Q: The target is a SUEL-type lectin domain-containing protein from Brassicaceae: MDVPLHGHGKRILSGSTRSPRSDSGANGYTVCADTSEVQGKMMPPDFDCQQGDVISAIKFADYGQATGACGTYKRGKCGGRNTLNIVKKRCLGKGKCELLAPGKIFGPTNCKGTIRLVIEATCKKT

The starting nanobody is: EVQLQASGGGLVQAGGSLRLSCAASGSTSNMIDMAWYRQSPGKERELVAKSGPFIIVLADSVKGRFTISNDAAKNTVDLQMNSLKPEDTAVYYCNAALRDPRLPPGGTIDVWGQGTQVTVSS

The predicted pose of the binder on its target:
């Protein structure tokens, strides 16, 4: 099996897969947004599928203190009450999901301490 | 230029775990994301997981079993592989995407690490 030890190709464009075959046998893939407040401010994630693909499902969404990592998120003891529905309404069927000002979008929480925004979505090729 | 050093492969029984680690060194200021790919004999190389600052991508075949994490201070990306199956047997490659201002907006180039073999016995 031959794979370059030092890659230096310049033809790979942003947003495409880096192999000759896009997503090697994948019918879909998972994309997660995972960001936390820093000093009371949260940078909005650029939540998008690869070019040409669409968000086909929202599997998990929480604006609170979820634990775990992409693929293993679990809701914590506090957070916004309507986060999943808001993400579904804004993002399903789109190639890109813009979530500017997450505190305004997702509303108040009952959390003490740092807020984390996590979204686990499925993308599929159209 | 950027160099990638991968470690952590080996032989493990089905159901076991391994952790792969990849460290980037050199001129890392243009790095956008880091990723793990794998290639089995007779198959095309496929993305396993990708991590940028706020966005993670996972192949459906590893969701719930593999997690990717990064440490921006160390310029490292780790792949925690749990519940390993024989079909996870492959050579695993670390990748970094670098912004190249000479390409069209959003253009990147890839840097590849050496492959590390992961073998999952039944």
């Amino acid at each position: 099996m031959d794979v370059p030890l030092h890659g230096h190709g310049k033809r790979i464009l942003s947003g495409s897969t880096r192999s000759p075959r896009s997503d090697s046998g994948a019918n879909g893939y998972t994309v997660c947004a995972d960001t936390s407040e820093v000093q009371g401010k949260m940078m909005p994630p650029d939540f998008d599928c690869q070019q040409g693909d669409v968000i086909s499902a929202i599997k998990f969404a929480d604006y609170g203190q979820a634990t775990g990592a992409c693929g293993t998120y679990k809701r914590g003891k506090c957070g916004g009450r309507n986060t999943l529905n808001i993400v579904k309404k804004r993002c399903l069927g789109k190639g890109k999901c813009e979530l500017l000002a997450p505190g305004k979008i997702f509303g108040p929480t009952n959390c003490k301490g740092t807020i984390r925004l996590v979204i686990e979505a499925t993308c599929k090729k159209t | 230029e950027v160099q990638l050093q991968a470690s952590g492969g080996g032989l493990v029984q089905a159901g076991g775990s391994l952790r792969l680690s990849c460290a980037a060194s050199g001129s890392t200021s243009n790095m956008i994301d880091m990723a793990w790919y794998r290639q089995s004999p007779g198959k095309e190389r496929e993305l396993v997981a990708k991590s940028g600052p706020f966005i993670i991508v996972l192949a459906d075949s590893v969701k719930g079993r593999f997690t990717i994490s990064n440490d921006a201070a160390k310029n490292t990306v780790d792949l925690q592989m749990n519940s390993l199956k024989p079909e996870d047997t492959a050579v695993y490659y670390c990748n970094a995407a670098l912004r190249d201002p000479r390409l069209p907006p959003g253009g990147t180039i890839d840097v590849w690490g050496q492959g590390t073999q992961v073998t999952v016995s039944s």

How does it sit?

A: All structures and binding effects here are computed, not measured. Numbering runs sequentially along each chain, without an antibody scheme. CDR2 lies along a target strand, with binder Phe54, Ile56 and Leu58 making backbone hydrogen bonds to target Asp34, Cys32 and Thr30. In the framework, Asp60 hydrogen-bonds to target Thr30, and Lys63 forms a salt bridge with target Glu120.

Q: What does the substitution G106S do in CDR3?

A: Gly106 has no lasting target contact. The variant scores level with the baseline, the best design so far, which stays unchanged. Serine finds no steady partner either.

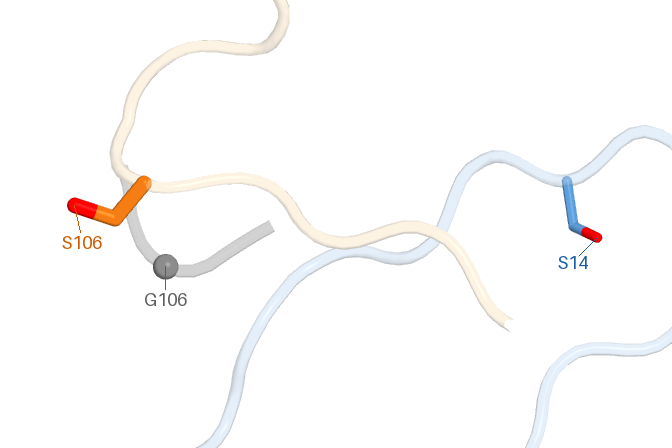
G106S near target Ser14, with the old side chain gray, the new one orange and the target blue. Only one of the repeated predictions is pictured each time, with dashes for its possible hydrogen bonds; the text goes by what most predictions agree on, which may be fewer bonds.

Q: And I109L, in the same loop?

A: Ile109 grazes target Ile12. The calculation has no real preference, so isoleucine stays. Leucine makes no steady contact, suggesting that this light touch matters little.

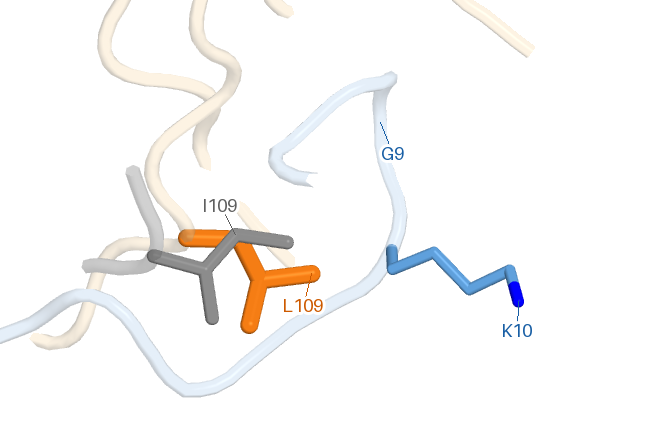
I109L with target Gly9 and Lys10.

Q: What about D110V next door?

A: Asp110 also brushes target Ile12. This substitution scores below the baseline and is dropped. Valine only skims target Lys10 and Ile12, and these contacts do not explain the loss.

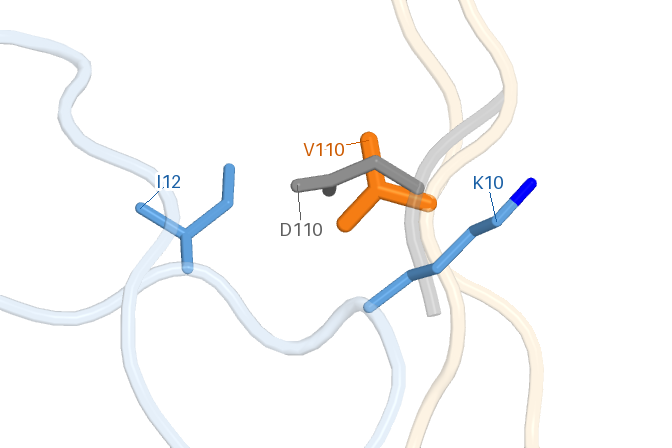
D110V with target Lys10 and Ile12.

Q: How does I109Y fare?

A: A ring replaces the isoleucine that grazes target Ile12. The result is about even, and the baseline stands. Tyrosine rests against target Arg11, so an added contact need not bring a gain.

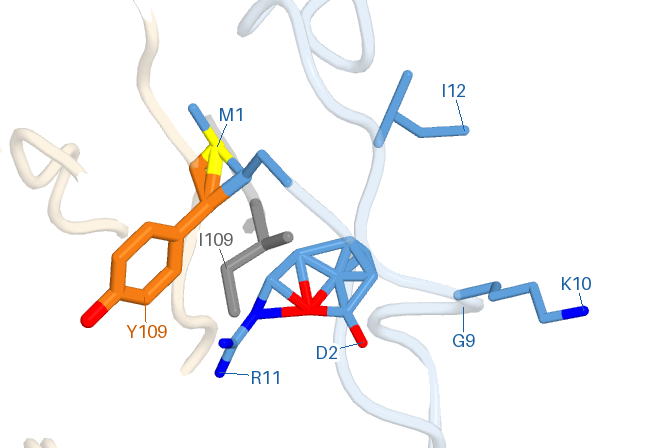
I109Y with target residues including Lys10, Arg11 and Ile12.

Q: What happens with F54H in CDR2?

A: Besides its backbone bond, Phe54 lies against target Thr35 and Met43. Histidine is disfavored by the calculation and left behind. It keeps the backbone bond and hydrogen-bonds to Thr35, but loses Met43, while binder Ile55 loses target Ala33 and Asp46. A larger, less polar ring probably suits the methionine better.

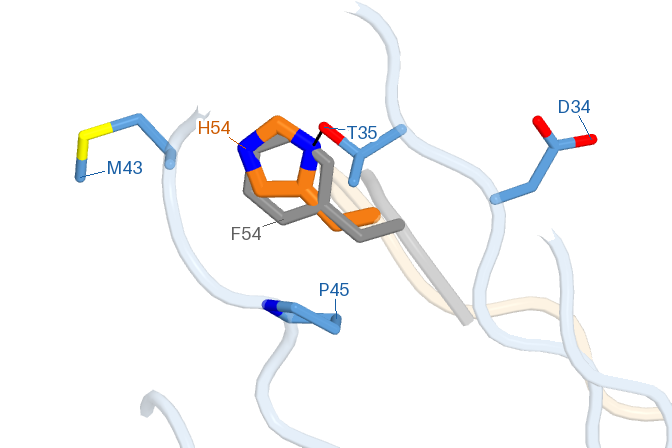
F54H with target Asp34, Thr35 and Met43.

Q: And I55F?

A: Ile55 nestles against target Ala33, Asp46 and Phe47. The variant scores far below the baseline and is discarded. No reliable binding arrangement is predicted, perhaps because the ring cannot fit where isoleucine does.

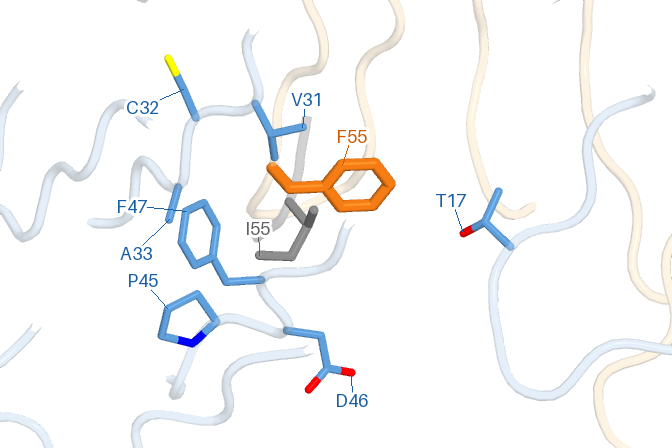
I55F with target residues including Ala33, Asp46 and Phe47.

Q: What does the round with K50R show?

A: Lys50, in CDR2, has no stable target partner. Arginine is favored by the calculation and enters the baseline. It lightly touches Ser19 and Asp23 in a target loop. Its longer reach may help, though such faint contacts are a thin explanation.

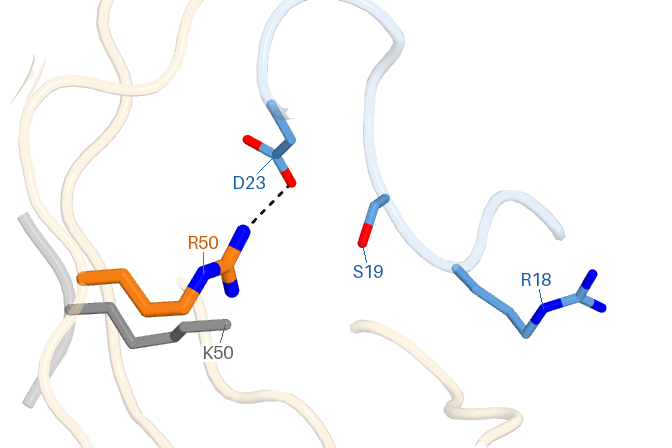
K50R with target Arg18, Ser19 and Asp23.

Q: What about I56R?

A: Ile56 bonds to the backbone of target Cys32 and leans on Cys32 and Cys70. The calculation strongly disfavors arginine, so isoleucine stays. The binder cannot be placed with confidence. A long, charged side chain plausibly suits this cysteine patch poorly.

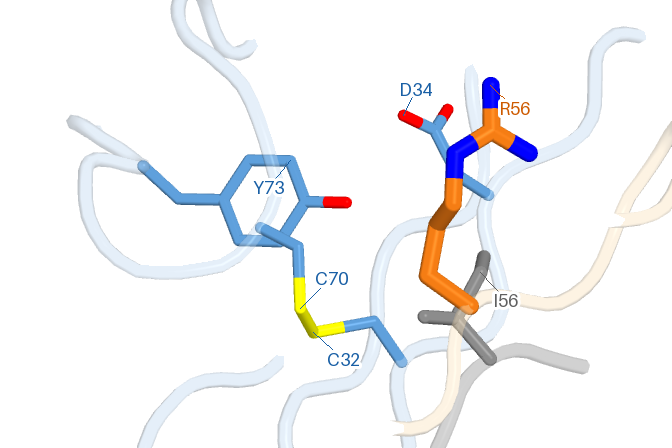
I56R with target Cys32, Asp34, Cys70 and Tyr73.

Q: Suppose I56L, T108I and V111Q come together?

A: Ile56 sits on those cysteines; in CDR3, Thr108 brushes target Arg18 and Val111 has no steady contact. The set roughly ties with the baseline and is not kept. Leu56 moves its backbone bond to target Thr30, Ile108 presses against Arg18, and Gln111 stays unengaged. Binder Ile55 and Leu58 lose some packing, so gains and losses may cancel.

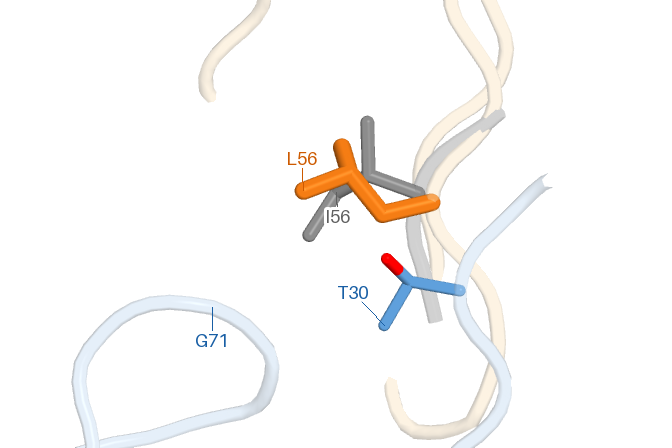
I56L with target Thr30 and Gly71.

Q: And R50K with I55T?

A: Arg50 skims target Ser19 and Asp23, while Ile55 meets target Ala33, Asp46 and Phe47. The pair scores below the baseline and is dropped. Lys50 grazes target Arg18, and Thr55 retains only Phe47. Reduced nonpolar packing may contribute, but the round also undoes a favored substitution.

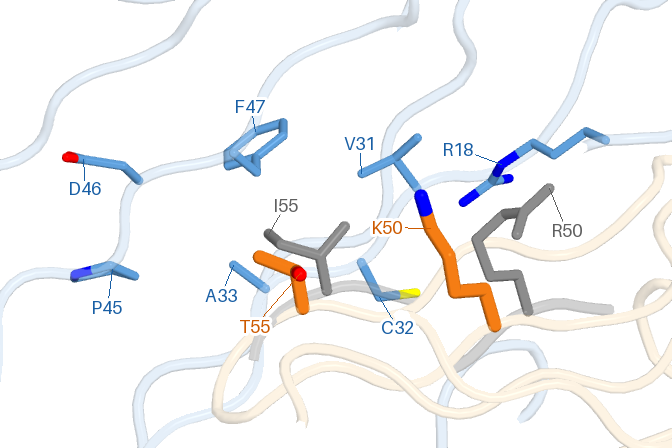
I55T and R50K with target residues including Arg18, Ala33 and Phe47.

Q: What comes of F54T, I55V, I56V and V57F?

A: The first three residues contact target Asp34 and Thr35, the Phe47 patch and the cysteines, respectively; Val57 brushes target Tyr29 through Val31. This set falls far below the baseline, which stands. The backbone bonds survive, Thr54 contacts target Thr35 and Met43, and Phe57 packs against Tyr29 and Val31. However, Val55 loses target Ala33 and Asp46, and Val56 loses packing with Cys32. Smaller side chains may underfill the interface, though no substitution is isolated.

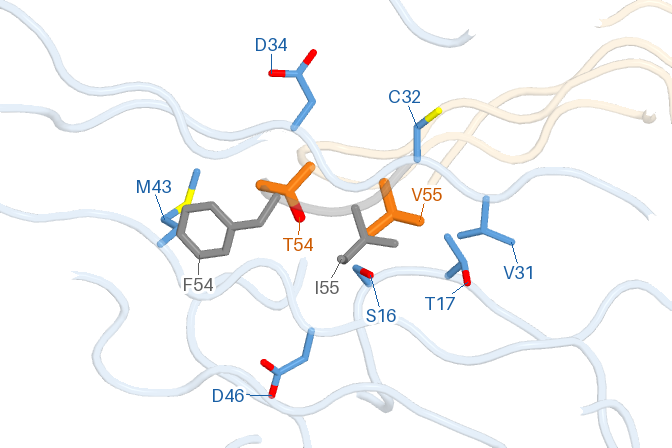
F54T and I55V with target residues including Asp34, Met43 and Asp46.

Q: How about G52M with I109L?

A: Gly52, in CDR2, has no steady contact, and Ile109 now rests on target Ile12. The pair scores above the baseline, and both carry forward. Neither new residue holds a target contact, leaving the gain unexplained. I109L alone is neutral in the starting design, which tentatively points to methionine.

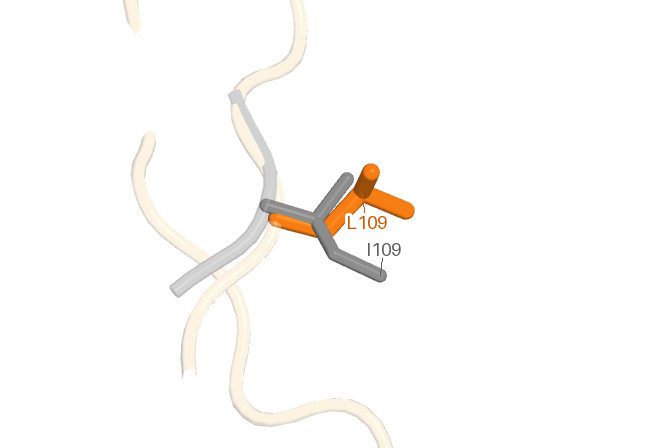
I109L, with no target residue close enough to draw.

Q: What about F54Y, I56T, A97G and L103I?

A: Phe54 packs against target Thr35 and Met43, and Ile56 against target Cys70. In CDR3, Ala97 touches target Arg18, while Leu103 has no steady partner. The calculation favors this combination, making it the baseline. Tyr54 and Thr56 preserve their predecessors' packing and backbone bonds, Gly97 gives up Arg18, and Ile103 remains free. The contacts do not reveal what helps.

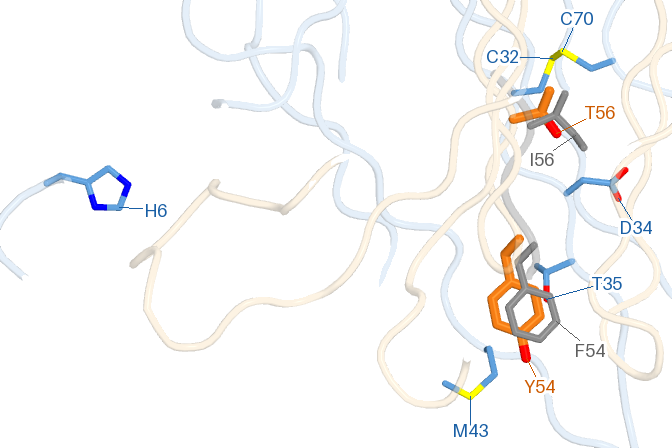
F54Y and I56T with target residues including Cys32, Asp34, Met43 and Cys70.

Q: And T56L, G97S, I103E and D110F?

A: Thr56 contacts target Cys32 and Cys70, Gly97 and Ile103 are unengaged, and Asp110 now forms a salt bridge with target Arg21. The set is disfavored and dropped. Leu56 keeps the same contacts, and Ser97 and Glu103 gain none. Phe110 spreads over target Ile12, Ser14 and Arg18 through Pro20, but the salt bridge disappears, and binder Glu44 approaches the like-charged target Asp23. These electrostatic costs may outweigh the packing.

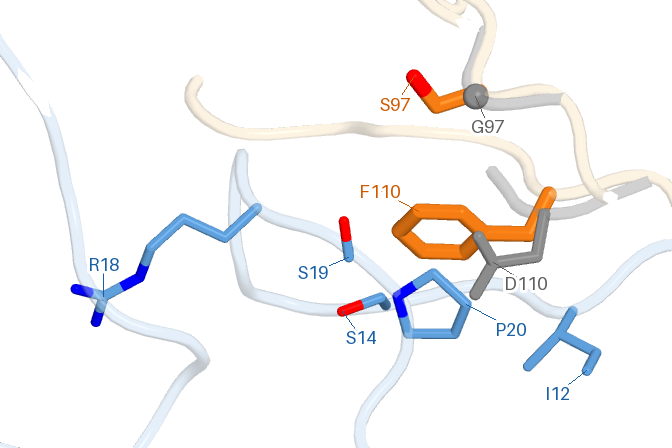
D110F and G97S with target Ile12, Ser14, Arg18, Ser19 and Pro20.

Q: What happens with R50W, L58F and L109I?

A: Arg50 now sits near the similarly positive target Arg21. Leu58 bonds to target Thr30 and touches Cys70, and Leu109 grazes target Ser16. This round scores above the baseline and is kept. Trp50 lies against target Arg18, Ser19 and Pro20, Phe58 preserves leucine's contacts, and Ile109 meets target Lys10. Framework Leu47 gains a backbone bond to target Ser24, while binder Thr56 loses Cys70. Trading charge repulsion for a broad ring plausibly helps, though the credit belongs to the set.

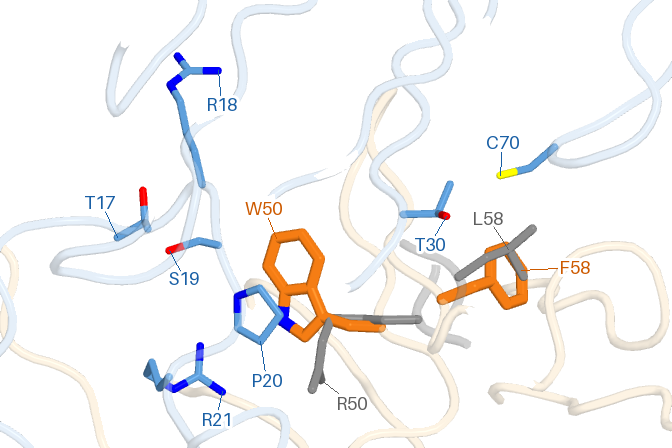
R50W and L58F with target residues including Arg18, Pro20, Arg21, Thr30 and Cys70.

Q: Which design is best overall?

A: The one carrying K50W, G52M, F54Y, I56T, L58F, A97G and L103I scores far above the start and has a confidently predicted interface: EVQLQASGGGLVQAGGSLRLSCAASGSTSNMIDMAWYRQSPGKERELVAWSMPYITVFADSVKGRFTISNDAAKNTVDLQMNSLKPEDTAVYYCNAGLRDPRIPPGGTIDVWGQGTQVTVSS

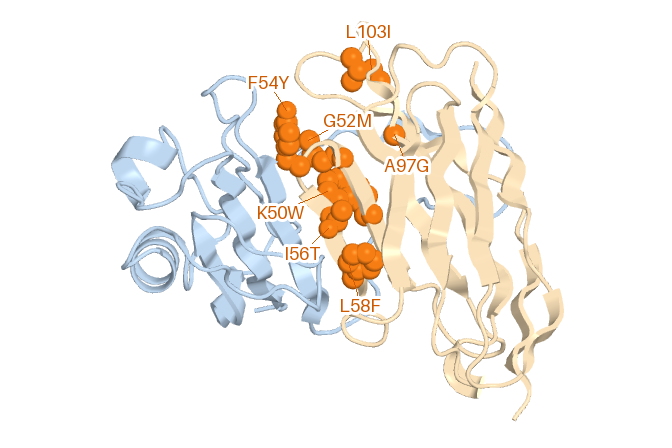
The final complex, with the target pale blue, the binder pale orange and side chains that differ from the start as orange spheres.

Q: So what does this target want from a binder?

A: The predictions favor backbone pairing of binder positions 54, 56 and 58 with target Asp34, Cys32 and Thr30. They prefer phenylalanine or tyrosine at 54 and isoleucine at 55, and accommodate isoleucine or threonine at 56, valine at 57, and leucine or phenylalanine at 58. Framework Asp60 and Lys63 add polar links to target Thr30 and Glu120.

The most favored design also holds the target loop from Arg18 to Ser24, using binder Leu47, Trp50 and Met52 for packing, and binder Asp33 and Asp110 for salt bridges to target Arg21.

The calculation argues against histidine at binder position 54, phenylalanine at 55, arginine at 56 and nonpolar replacements for Asp110. Shrinking Ile55 also looks unfavorable, although that evidence comes only from combined substitutions.